# Mutating a minibinder against a Helicobacter dihydroneopterin aldolase/epimerase domain

The target is a dihydroneopterin aldolase/epimerase domain-containing protein from Helicobacter.

Target sequence: MELCLIIEDLTLDTIIGILPHERIQAQKLHLNAKIFYDYHQEFLDYTHIIEFITNDIHKHKYELLEDLLLNLTKNLKDTFVNITSLYLEVKKPEILKDCIPGASIKRSFV

Starting binder sequence: GEEDVDLFEGGFSKEFRLFIIASNMRYYIREAEESGGKSLDPELLARMKELLARVEAAPEDMSEEDVAELVAVVRAARRQQ

Every structure here is computed, and every gain, loss or tie is an estimate rather than a measurement.

## Trial 1: F19L + I20V + N24L

With F19L + I20V + N24L, binding should weaken sharply relative to the starting design, our first reference. The variant has no reliable pose on the target.

All three positions lie in the binder's first helix. In the reference, F19 rests on the target's H48, I20 on its T79 and F80, and N24 touches its V81 while hydrogen bonding to the T79 backbone. Leucine cannot make that bond, and the other mutations shrink hydrophobic side chains. Any of these could contribute.

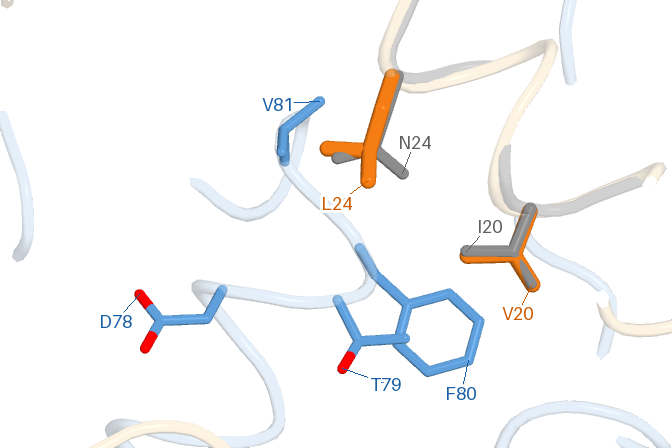
N24L and I20V, laid onto the reference pose near target D78, T79, F80 and V81, with old side chains gray, new ones orange and target residues blue. Dashes in these pictures mark polar contacts in a single prediction; a bond that most other predictions lack is treated as absent in the text.

## Trial 2: D6N + F19A + Y28F

D6N + F19A + Y28F is likely to help binding greatly, and it becomes the reference.

In the first helix, F28 settles against the target's V81, which Y28 only grazed, while A19 gives up most of the contact with target H48. Binder I20 now reaches H48, and new hydrogen bonds join binder N24 to the V81 backbone and binder Y27 to target D38. Removing a bulky ring may let the helix seat better. In the loop before it, N6 brushes target D78 and T79, and dropping a negative charge near D78 may also help. The credit belongs to the set.

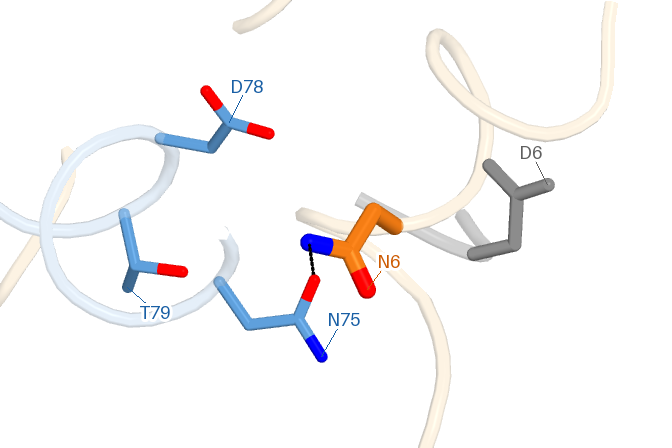
D6N beside target N75, D78 and T79.

## Trial 3: E3D + Y27T + R78Y

The predicted effect of E3D + Y27T + R78Y is a large loss, with no dependable pose, so the reference stays.

Binder Y27 had been bonding to the target's D38 and lying against its H40, V81 and N82, a span threonine is probably too short to cover. R78, in the binder's third helix, had a salt bridge to target D78 that tyrosine cannot form. Both look more suspect than the change at loop residue E3, which had no lasting contact.

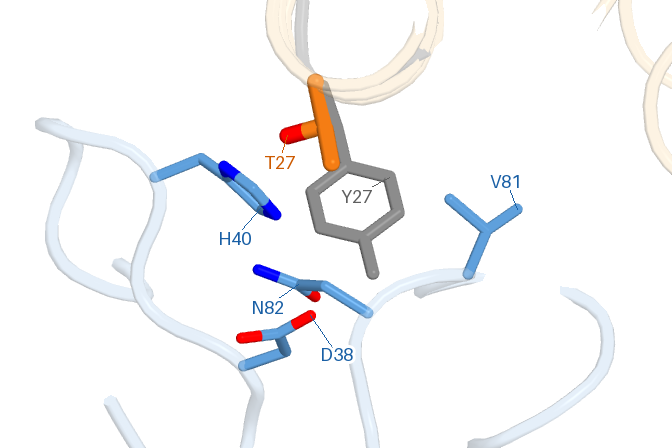
Y27T, laid onto the reference pose near target D38, H40, V81 and N82.

## Trial 4: E31R

Consider E31R, which is predicted to improve binding and is carried forward into the reference.

Glutamate at this first-helix position sat close to the target's D38, negative beside negative. Arginine removes that pairing and lays its long side chain against target H40. Binder E34 also gains contact with H40, and the backbone of binder E9 bonds to target K59. Relief of repulsion and extra packing plausibly explain the gain.

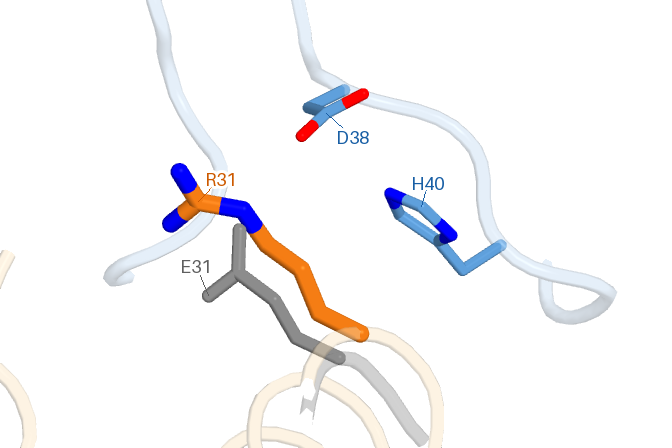
E31R beside target D38 and H40.

## Trial 5: E9R + R26E + R30L

Computationally, the binder carrying E9R + R26E + R30L binds far less well than the reference and finds no convincing pose. It is dropped.

R26 and R30, a helical turn apart on the binder, both formed salt bridges with the target's E42, and R30 also bonded to its H40 backbone. The mutations replace one positive charge with a negative one and the other with a hydrocarbon. E9R meanwhile puts a positive charge near target K59. The electrostatics look unfavorable at both sites.

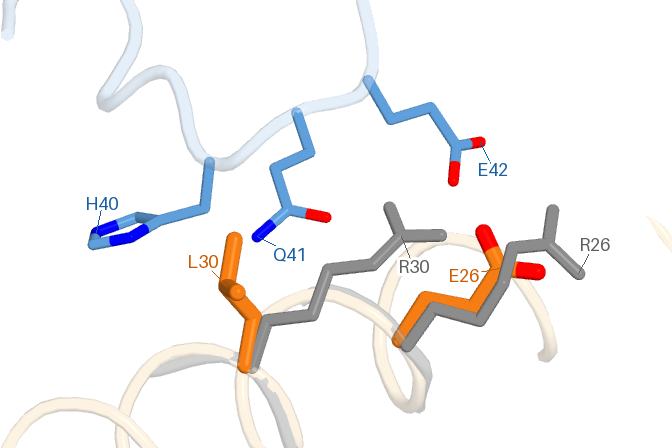
R30L and R26E, laid onto the reference pose near target H40, Q41 and E42.

## Trial 6: G10D

When G10D is applied, predicted binding stays about the same, and the reference keeps its glycine.

Either residue at this binder loop position only skims the target's N55 and K59. The backbone bond from binder E9 to K59 disappears, and one from binder G11 to N55 appears, perhaps an even trade.

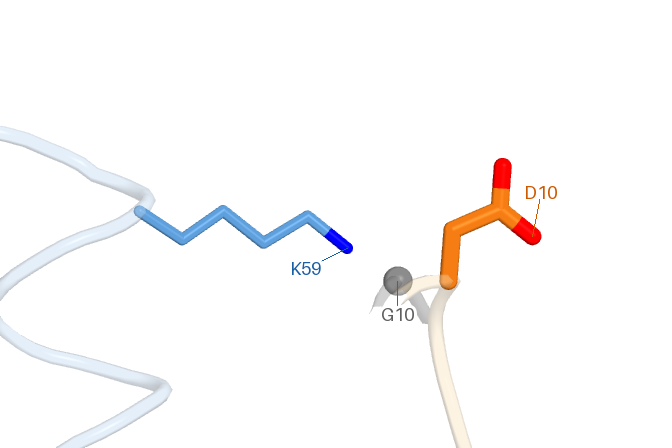
G10D beside target K59.

## Trial 7: E9D + F16A + R30M

E9D + F16A + R30M is likely very detrimental to binding and is not kept.

Binder D9 gains a salt bridge to the target's K59, but the first helix loses a good deal. F16 had covered target H48 and E51, whereas alanine hardly reaches H48. M30 still touches target H40, without arginine's backbone bond or its salt bridge to target E42. Binder F12, I20 and R31 lose contacts too. The new charge pair apparently cannot make up for all this.

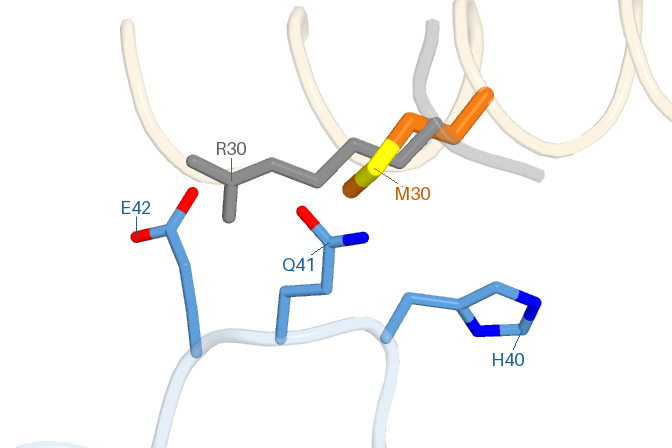
R30M beside target H40, Q41 and E42.

## Trial 8: E9Y

For E9Y, the estimate is weaker binding, so the reference stands.

The binder loop loses its backbone bond to the target's K59, which tyrosine only brushes, and binder I20 slips off target H48. G10D lost the same bond without an overall cost, so that alone is an unlikely explanation. Removing a negative charge near the lysine may matter as well.

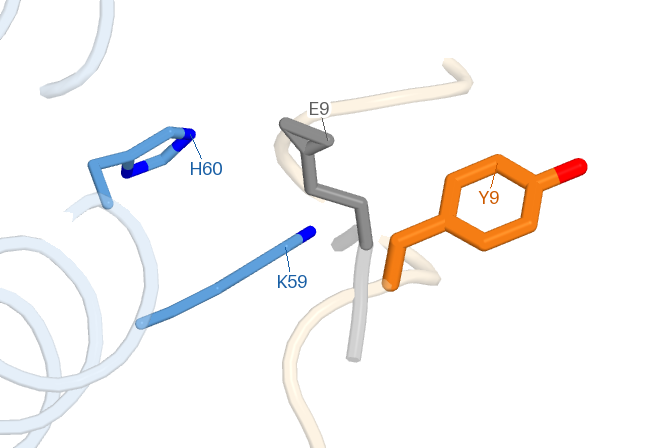
E9Y beside target K59 and H60.

## Trial 9: N24M

Take N24M, which is expected to worsen binding severely and leaves no trustworthy pose. It is discarded.

The binder's N24 had hydrogen bonds to the target backbone at T79 and V81. Methionine is longer and has no amide to satisfy those polar groups. This single mutation suggests that the bonds anchor the helix, which also fits the result with N24L in trial 1.

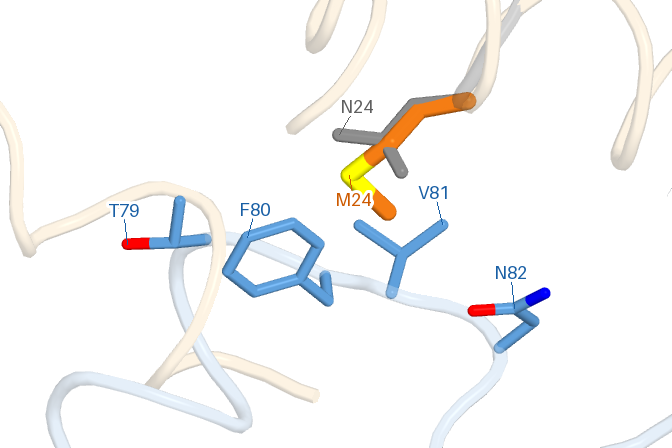
N24M, laid onto the reference pose near target T79, F80, V81 and N82.

## Trial 10: G10K

In the computation, G10K binds less well than the reference and is set aside.

The new lysine makes only glancing contact with the target's K59. Binder E9 loses its bond to K59, binder L7 leaves target D78, and binder R30 shifts its hydrogen bond from the target's H40 backbone to that of Q41. Since aspartate was tolerated here, positive charge near K59 is a likelier problem than the loss of glycine.

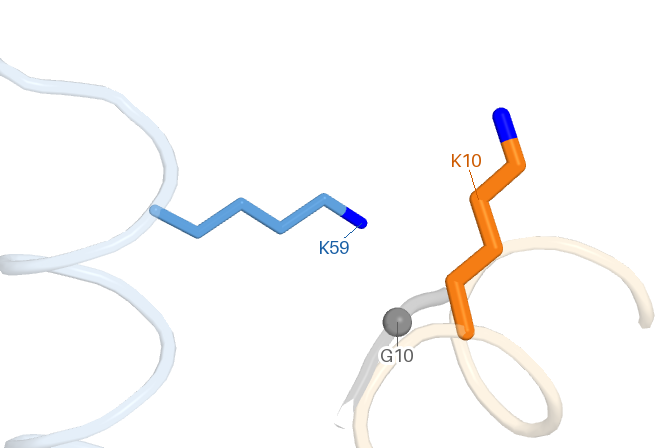
G10K beside target K59.

## Trial 11: Y27H + D41S + L70A

With Y27H + D41S + L70A, binding should fall steeply, and the reference is unchanged.

Histidine keeps contact with the target's V81 and bonds to its N82, but loses tyrosine's hold on target D38 and H40. Binder N24 also loses its bond to the V81 backbone. Binder positions 41 and 70 have no persistent target contact before or after, though trimming L70 could loosen the binder's own fold.

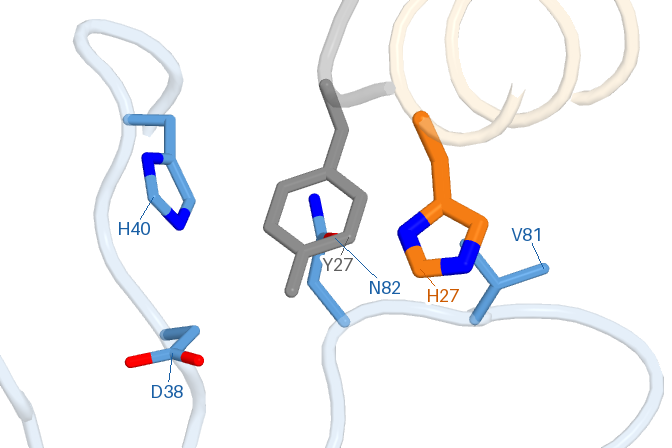
Y27H beside target D38, H40, V81 and N82.

## Trial 12: G10P + F16A + V74T

G10P + F16A + V74T probably harms binding a great deal and is left behind.

As in trial 7, binder A16 retains little of the ring's contact with the target's H48 and E51, and binder I20 comes away from target T79. The repetition points toward F16A without isolating it. Proline also restricts the binder loop and loses its light contact with the target, while position 74 in the third helix grazes target V81 either way.

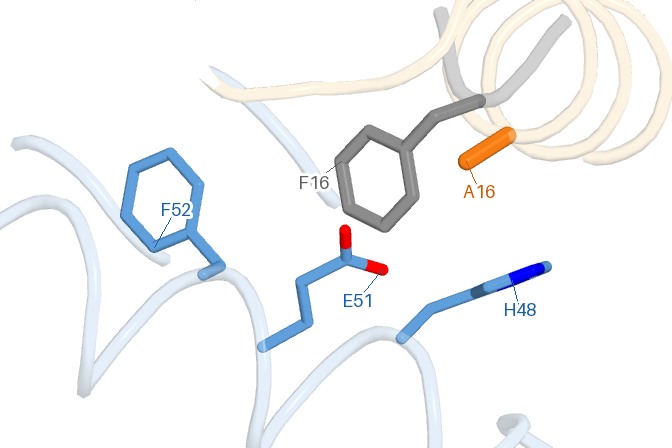
F16A beside target H48, E51 and F52.

## Trial 13: A19R + Y27Q + F28Y

The modelled effect of A19R + Y27Q + F28Y is much weaker binding, so none of these mutations is retained.

Binder R19 gains a hydrogen bond to the target's H48, and Y28 stays against its V81. Q27, like histidine earlier, bonds to target N82 but abandons D38 and H40, and binder N24 again loses its bond to V81. Binder R31 ends up near the similarly charged target K77. Tyrosine's reach at position 27 seems hard to replace.

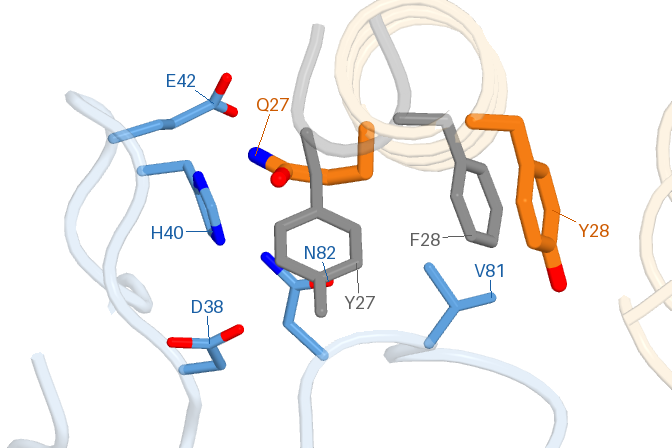
Y27Q and F28Y beside target D38, H40, E42, V81 and N82.

## Trial 14: G10E + F12K + R78L

Consider G10E + F12K + R78L, which is predicted to weaken binding greatly, with no credible pose. The reference holds.

The binder's loop residue F12 had rested on the target helix at E51, F52 and N55, and lysine trades that flat hydrophobic face for a flexible, charged chain. R78L removes the salt bridge to target D78. G10E resembles the tolerated G10D, making it the least obvious cause.

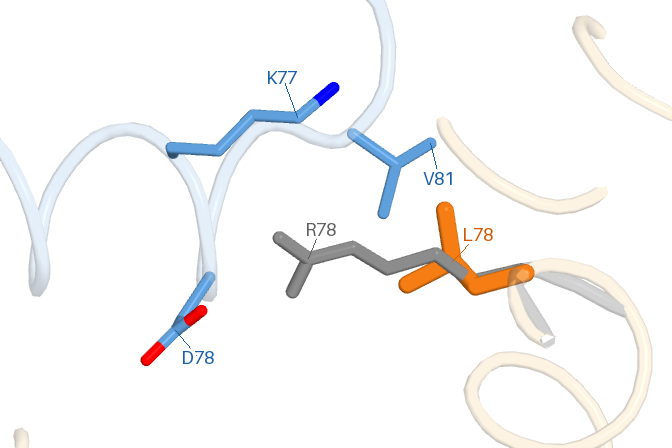
R78L, laid onto the reference pose near target K77, D78 and V81.

## Trial 15: L7Y + I20M + R26Q

Computationally, L7Y + I20M + R26Q compares very poorly with the reference and yields no reliable pose. It is not adopted.

Binder L7 had lain against the target's D78 with a backbone bond to its T79, and binder I20 fitted among target H48, T79 and F80. A larger ring and an unbranched chain may suit those spaces badly. R26Q also removes a salt bridge to target E42, and these effects cannot be separated.

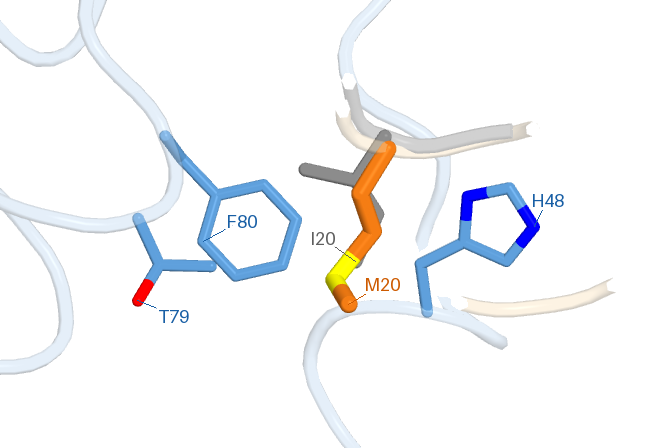
I20M beside target H48, T79 and F80.

## Trial 16: F8E + F12V + F16Y

When F8E + F12V + F16Y is applied, binding should drop sharply, and no dependable pose emerges. The reference remains.

Binder F8 had covered the target's T79, while F12 and F16 lined the target helix from H48 to N55. The mutations add a charge, shrink a ring to a short branch, and introduce a hydroxyl that may lack room or a partner. Together they probably disrupt the hydrophobic packing.

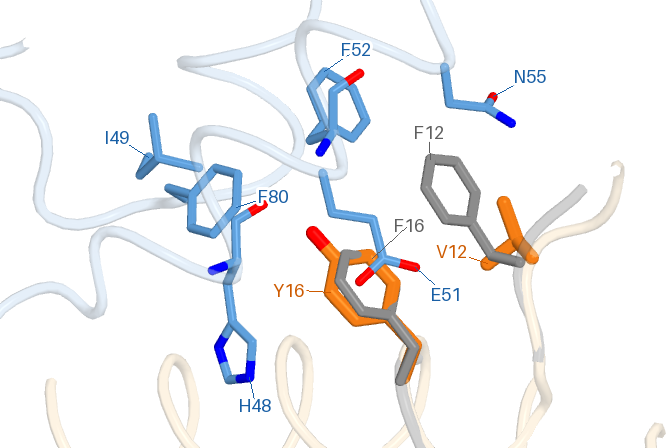
F16Y and F12V, laid onto the reference pose near target H48, I49, E51, F52, N55 and F80.

## What this target wants from a binder

The best design comes from trial 4 and carries D6N + F19A + Y28F + E31R. It is predicted to bind far better than the start, with a confidently modelled interface.

Final binder sequence: GEEDVNLFEGGFSKEFRLAIIASNMRYFIRRAEESGGKSLDPELLARMKELLARVEAAPEDMSEEDVAELVAVVRAARRQQ

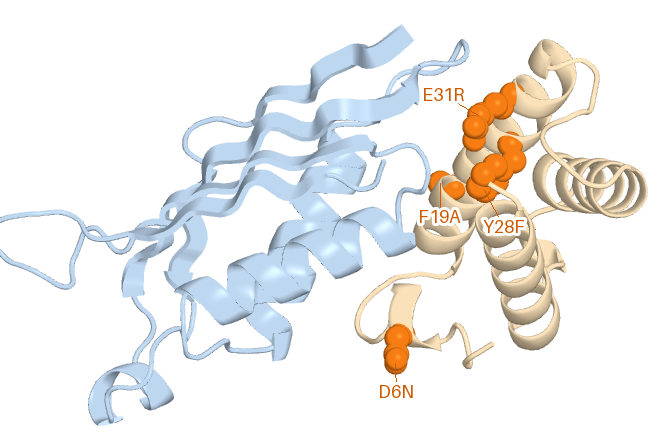
The final complex, with the target pale blue, the binder pale orange and side chains that differ from the start as orange spheres.

The predictions favor hydrophobic binder residues L7, F8, F12, F16 and I20 across the target's H48–N55 helix and D78–F80 stretch, with F28 against its V81. Alanine suffices at binder position 19. They also favor well-placed polar groups: binder N24 bonding to the target backbone at T79 and V81, and binder Y27 spanning the target's D38, H40, V81 and N82.

For charge, the predictions favor binder R26 and R30 facing target E42, binder R78 facing target D78, and arginine over glutamate at position 31, near target D38 and H40. Near target K59, they favor keeping binder E9 and accept glycine or aspartate at position 10.

The clearest things to avoid, each tested alone, are methionine at binder position 24, tyrosine at 9 and lysine at 10. Shrinking the aromatic residues at 12, 16 or 27, or removing the salt-bridging arginines, also looks costly, though that evidence comes only from combined mutations.